# Editing a nanobody against a de novo designed protein

The target is a synthetic, de novo designed protein. Its binding site combines helices, strands and the loops beside them.

Target sequence: TLQQDRSPDVINIHSLDEYHNIVSENILTVLWFWASDCGPCKEIEEPLKKMAEDFPNVVFAKVNAEENQKIVEKLNVKSLPTAIIAKGGKYLGHVVGADPDRLREKVQNIIANLEHHHHHH

Starting nanobody: QVQLVESGGGLVQAGGSLRLSCAASGITSDFGSVGWYRQAPGKERELVAGISAIFGNTYYADSVKGRFTISRDNAKNTVYLQMNSLKPEDTAVYYCAATSFFDPDDIYWGQGTQVTVSS

Predicted starting complex, target first:
Amino acid sequence: TLQQDRSPDVINIHSLDEYHNIVSENILTVLWFWASDCGPCKEIEEPLKKMAEDFPNVVFAKVNAEENQKIVEKLNVKSLPTAIIAKGGKYLGHVVGADPDRLREKVQNIIANLEHHHHHH
Amino acid sequence: QVQLVESGGGLVQAGGSLRLSCAASGITSDFGSVGWYRQAPGKERELVAGISAIFGNTYYADSVKGRFTISRDNAKNTVYLQMNSLKPEDTAVYYCAATSFFDPDDIYWGQGTQVTVSS
């Protein structure tokens, strides 16, 4: 469900249809690929929630690799956890591994680049 | 509208080489993976080689390992298949295909390019 005590601002993707709907939106989205047997994935859950709070204009979504094997196969995700950053159906960047500082930095840089290209100075 | 345009096919002697190109706008942003398939007369279409548009890792069919190399050039939005040590058995129509990052159920196909390897 989308309502959980521990991750109210992080969307859980359970199917290809939900993936398609989230990825097609023209809003910056972080797709976080994880699995239940992935120890490092559990270490980043609280940092991910914190990032969702810190970046309210960014959609944070979790993609359970066990439930979404077709997505994992088609994107060729080989390591977990992996974050893919997208907007408007287009890939913008990624971070492999449980590295919340690098993910935050990548997200901040992408936001800055999008805002900079919007201004002509 | 995604369009894939193959080029580089032709007639070549056994032992020779060809380089196929697959051009499409948005390869680094619109696709999850890009691959080459081939279909010989009377046979089913088979995957030959693939490359993740995101991560860059590759896959090869056993029949072409060591002879074919898939690569990409992000500046040109182009994926290449370098085919070396060609054999008559490699004769087929070669198709570029890509999976959508946006909708992974979508597969986009090129028109195909003929490769003919004479003995």

Every structure and binding effect here is predicted, not measured. Numbering runs sequentially along each chain, without an antibody scheme. Each step edits the baseline, the best design so far. Edited residues belong to the binder, and the partners they touch belong to the target.

## Step 1

Serine 52 to aspartate and phenylalanine 102 to isoleucine alter residues resting on Asn76 and on His20, Ser24 and Gly89, respectively. Before we order this pair, does it hurt binding? No, it is predicted to help, and becomes the baseline.

Asp52 stays against Asn76. Ile102 adds Val23 and a backbone hydrogen bond to His20, perhaps settling closer to the helix.

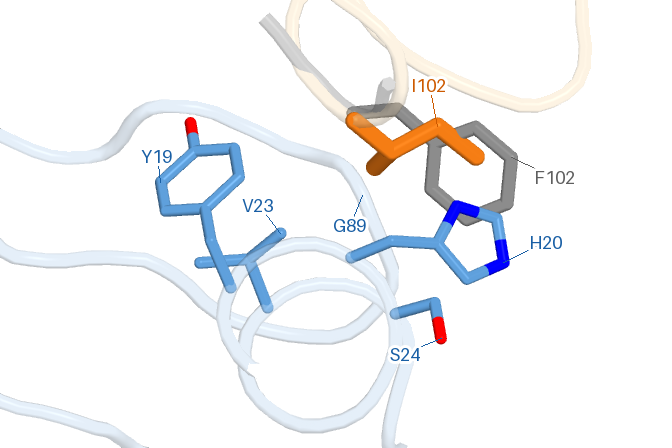
Phenylalanine 102 to isoleucine near target His20, Val23 and Ser24, with the old side chain gray, the new orange and the target blue. Each close-up shows one of several predicted models, with close polar atoms joined by dashes; the text goes by what most predictions agree on, which may be fewer bonds.

## Step 2

Aspartate 30 to tyrosine changes a CDR1 residue hydrogen-bonded to the Gly89 and Tyr91 backbones; aspartate 105 to lysine changes Lys70's salt-bridge partner. Does predicted binding get worse or better? Much worse, so the baseline stays.

No reliable pose emerges. Tyrosine may crowd the backbone, and lysine may repel Lys70.

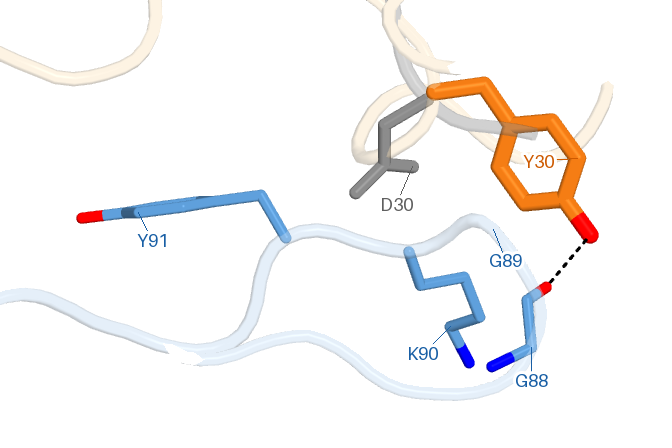
Aspartate 30 to tyrosine near target Gly89, Lys90 and Tyr91.

## Step 3

Aspartate 52 to lysine and asparagine 57 to histidine alter CDR2, where Asp52 touches Asn76 and Asn57 grazes Asn76 and Lys78. Will this variant bind worse? Yes, far worse in prediction; neither edit stays.

Its placement is uncertain. Positive charge may suit the neighborhood of target Lys74 and Lys78 poorly.

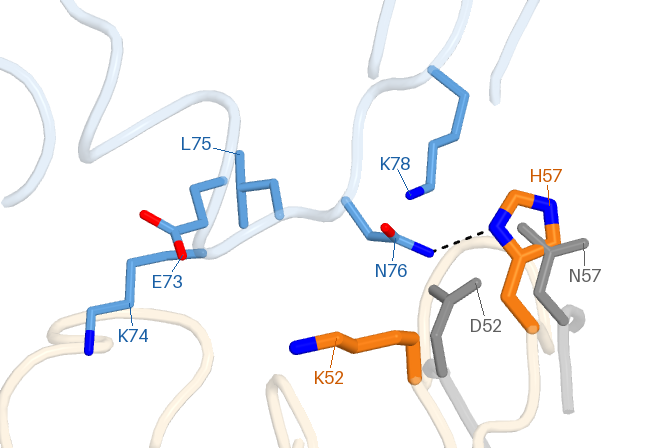
Aspartate 52 to lysine and asparagine 57 to histidine near target Lys74, Asn76 and Lys78.

## Step 4

Consider phenylalanine 55 to methionine and phenylalanine 101 to tryptophan. Phe55 covers Val77, Thr82, Ile84 and His94; Phe101, in CDR3, nestles among Leu75, Ile84, Ala86 and Tyr91. Would swapping them hurt? Yes, predicted binding suffers badly, and both are dropped.

No convincing complex forms. Methionine lacks a flat face and tryptophan is bulkier, so shape may matter beyond hydrophobicity.

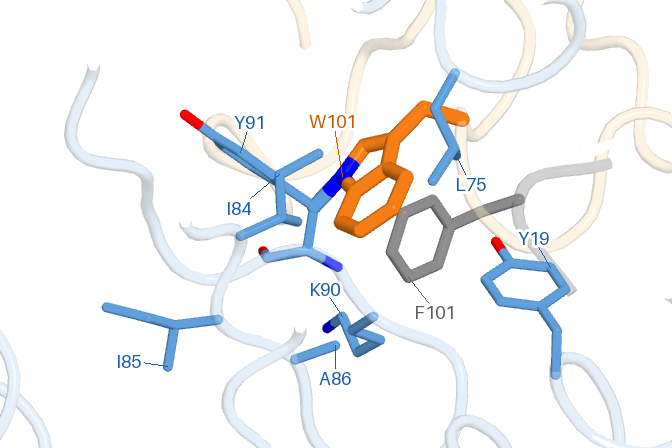
Phenylalanine 101 to tryptophan near target Leu75, Ile84 and Tyr91.

## Step 5

Phenylalanine 101 to methionine revisits that pocket, while proline 104 to arginine replaces a ring against Leu16, Tyr19, Lys74 and Leu75. Is binding likely to weaken or strengthen? The prediction is weaker, so the baseline holds.

Met101 loses Ile84 and Ala86, and Arg104 leaves proline's patch for His20 and a salt bridge with Asp17. The bridge apparently cannot repay the lost packing.

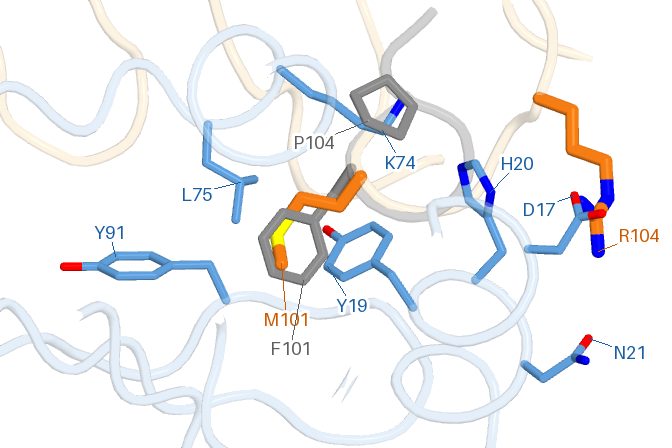
Phenylalanine 101 to methionine and proline 104 to arginine near target Asp17, Tyr19 and Leu75.

## Step 6

Aspartate 30 to serine shrinks the residue beside Gly89, Lys90 and Tyr91; glycine 32 to isoleucine enlarges one without steady contacts. Is this variant going to bind worse? No, it is modelled as better, and becomes the baseline.

Ser30 keeps the hydrogen bonds and adds packing against Tyr91. Ile32 reaches Lys74 and Leu75, plausibly filling an empty space.

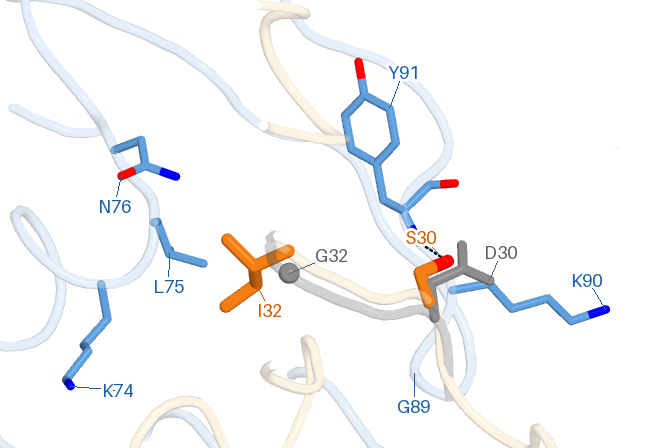
Aspartate 30 to serine and glycine 32 to isoleucine near target Lys74, Leu75 and Tyr91.

## Step 7

Serine 30 to aspartate and isoleucine 102 to aspartate put acids where the binder touches Gly89 through Tyr91, and His20, Ser24 and Gly89. Would ordering these cost us binding? Yes, by prediction, so neither stays.

Asp30 loses the Tyr91 packing. Asp102 hydrogen-bonds to Ser24 but gives up its packing, perhaps being too short.

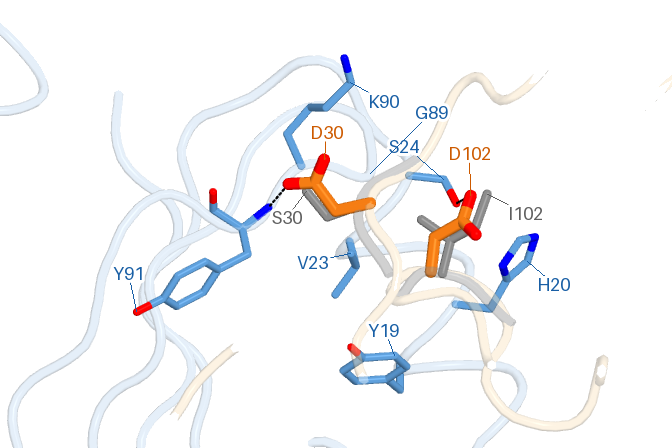
Serine 30 to aspartate and isoleucine 102 to aspartate near target His20, Ser24 and Tyr91.

## Step 8

Phenylalanine 101 to threonine and proline 104 to aspartate replace the rings lying against Leu75 and Ile84, and Leu16 and Tyr19. Which way does binding go? Sharply down, in prediction; the baseline stands.

The binder finds no dependable position, probably because small polar groups cover these nonpolar surfaces poorly.

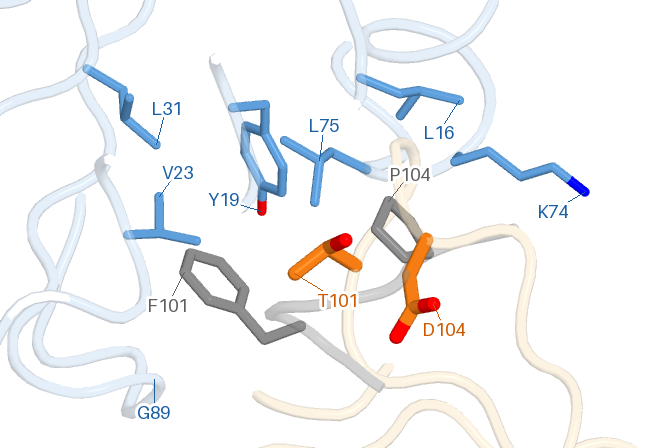
Phenylalanine 101 to threonine and proline 104 to aspartate, laid onto the baseline's pose near target Leu16, Tyr19 and Leu75.

## Step 9

Isoleucine 102 to glutamate changes the contact with His20, Ser24 and Gly89; aspartate 106 to leucine changes a residue without a steady partner. Will binding be worse? No, it is computed to improve, and both edits join the baseline.

Glu102 hydrogen-bonds to Ser24 while still packing against His20 and Gly89, suggesting that its length beyond aspartate matters. Leu106 makes no lasting contact, though it could help indirectly.

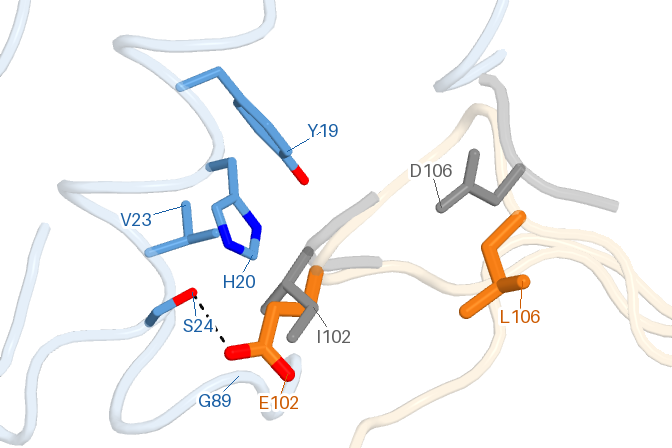
Isoleucine 102 to glutamate and aspartate 106 to leucine, with target His20, Ser24 and Gly89.

## Step 10

Serine 30 to isoleucine and isoleucine 54 to tyrosine enlarge residues that both touch Tyr91 and hydrogen-bond with it. Before ordering, should we expect harm? Yes, predicted binding falls steeply, and the pair is discarded.

Ile30 merely brushes Lys90, while Tyr54 touches Tyr91 without its backbone bond. Added bulk may push the loops off this strand.

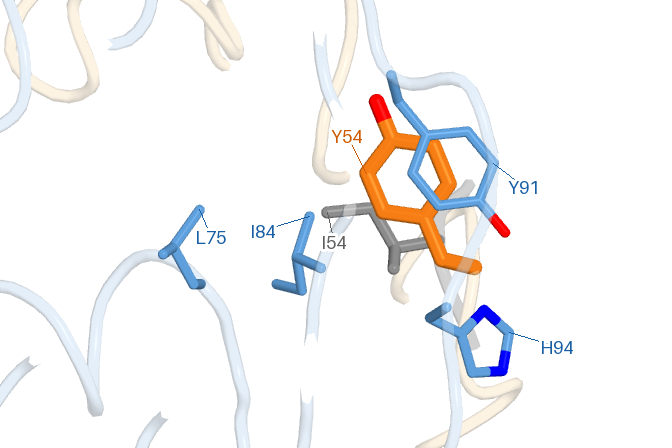
Isoleucine 54 to tyrosine near target Ile84, Tyr91 and His94.

## Step 11

Serine 30 to glutamine and phenylalanine 101 to glutamine alter residues sharing Gly89, Lys90 and Tyr91. Does binding get worse or better? Far worse, by prediction, leaving the baseline unchanged.

No trustworthy pose results. Glutamine may be too long at 30 and too polar at 101.

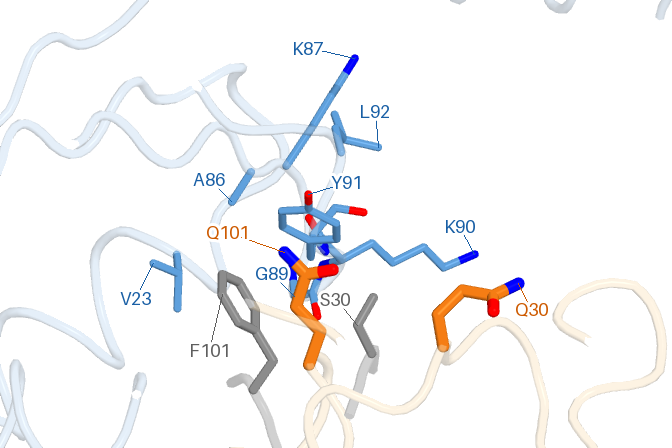
Serine 30 to glutamine and phenylalanine 101 to glutamine, laid onto the baseline's pose near target Ala86, Gly89 and Tyr91.

## Step 12

Phenylalanine 55 to valine and phenylalanine 101 to leucine substitute aliphatic groups for the rings that both touch Ile84. Will this variant bind worse? Yes, much worse in the model, so both rings stay.

Val55 only grazes Asn76. Leu101 retains Val23 and Tyr91 but loses Leu75, Ile84 and Ala86. Smaller side chains seem to underfill these sites.

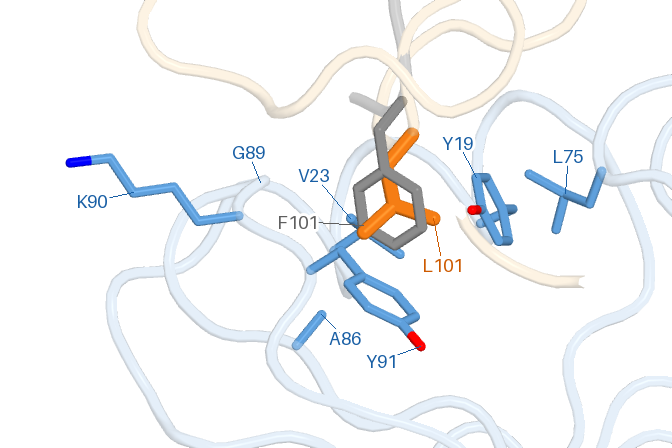
Phenylalanine 101 to leucine near target Val23, Leu75 and Tyr91.

## Step 13

Isoleucine 32 to glycine and aspartate 52 to serine restore starting residues where the baseline touches Lys74, Leu75 and Asn76. Does going back hurt? Yes, predicted binding suffers greatly, and the reversions are rejected.

The pose becomes uncertain, although the starting design docked with both residues. The edited interface may now depend on Ile32, Asp52 or both.

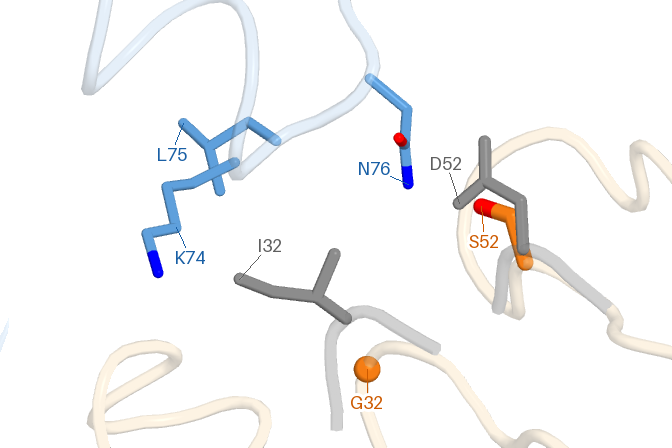
Isoleucine 32 to glycine and aspartate 52 to serine, laid onto the baseline's pose near target Lys74, Leu75 and Asn76.

## Step 14

Serine 33 to asparagine and alanine 53 to glutamine lengthen residues that skim Asn76 and Tyr91, respectively. Is binding worse or better? Better, the prediction says, making this the baseline.

Asn33 hydrogen-bonds to Asn76, plausibly through its longer reach. Gln53 still only skims Tyr91, while the binder's Ile54 gains contact with Ile84.

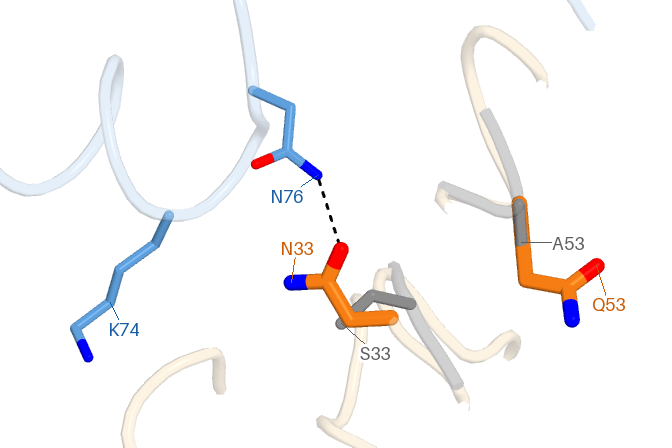
Serine 33 to asparagine and alanine 53 to glutamine, with target Lys74 and Asn76.

## Step 15

Serine 29 to alanine changes a residue hydrogen-bonded to Gly89's backbone; phenylalanine 55 to asparagine replaces the ring spanning Val77, Thr82, Ile84, His94 and Val96. Will this bind worse? Yes, in prediction, so the baseline remains.

Ala29 loses contact. Asn55 hydrogen-bonds to Asn76's backbone, probably a poor trade for the ring's broad packing.

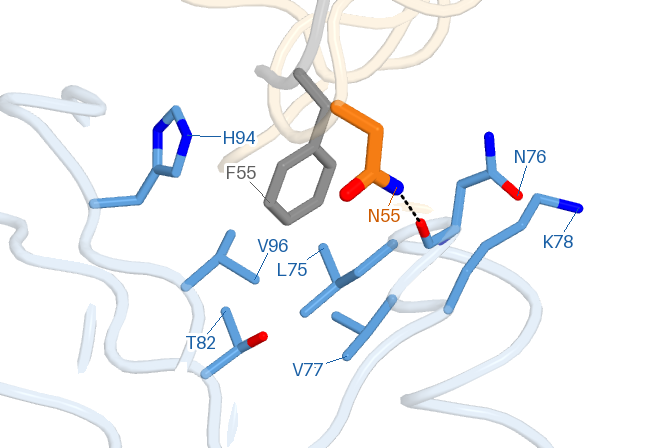
Phenylalanine 55 to asparagine near target Asn76, Val77 and His94.

## Step 16

Glutamine 53 to aspartate and proline 104 to isoleucine alter a glancing contact with Tyr91 and the packing against Leu16, Tyr19 and Lys74. Would ordering this pair set us back? Yes, predicted binding suffers; neither edit is kept.

Asp53 still grazes Tyr91 and Ile104 even adds Ile71, so their contacts explain little. The binder's Asp105 loses its salt bridge with Lys74, perhaps because proline shaped the loop.

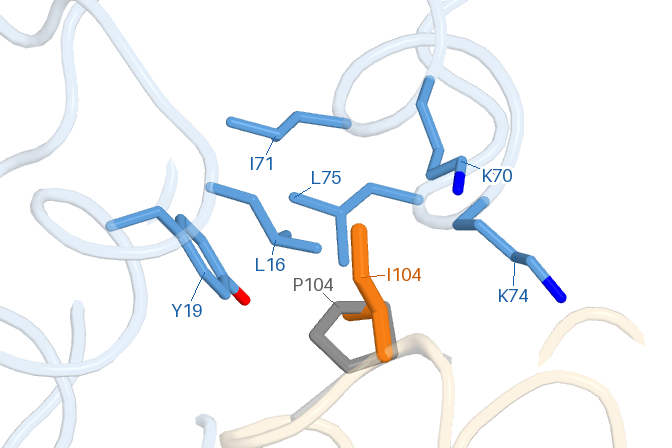
Proline 104 to isoleucine near target Leu16, Tyr19, Ile71 and Lys74.

## What the predictions favor

The overall best comes from step 14 and is predicted to bind far better than the start. It carries Ser30, Ile32, Asn33, Asp52, Gln53, Glu102 and Leu106. Because edits came in pairs, individual credit remains uncertain.

Final nanobody: QVQLVESGGGLVQAGGSLRLSCAASGITSSFINVGWYRQAPGKERELVAGIDQIFGNTYYADSVKGRFTISRDNAKNTVYLQMNSLKPEDTAVYYCAATSFEDPDLIYWGQGTQVTVSS

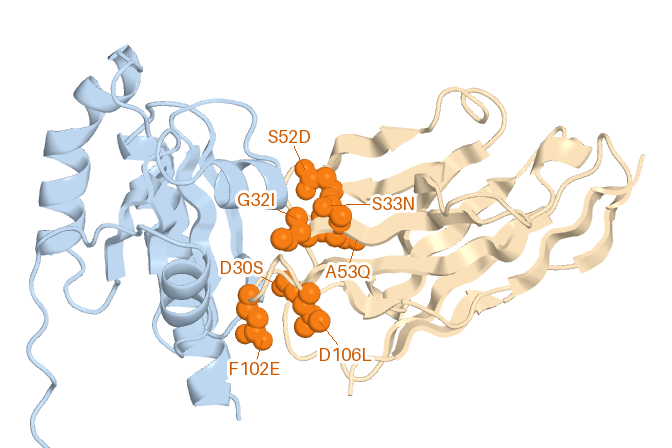
The final complex, with the target pale blue, the binder pale orange and side chains differing from the start as orange spheres.

The predictions favor phenylalanines at binder positions 55 and 101, covering the nonpolar surface around target Ile84, and proline at 104 against target Leu16 and Tyr19. In CDR1, they favor serines at 29 and 30 for hydrogen bonds to the backbone around target Gly89, and isoleucine at 32 against target Leu75. The binder's Ile54 lies along target Tyr91.

Polar partners complete the modelled interface: binder Asn33 and Asp52 for target Asn76, Glu102 for Ser24, and Asp105 for Lys74. The predictions argue against bulk at binder position 30, positive charge at 52 or 105, and trading broad packing for an isolated polar bond.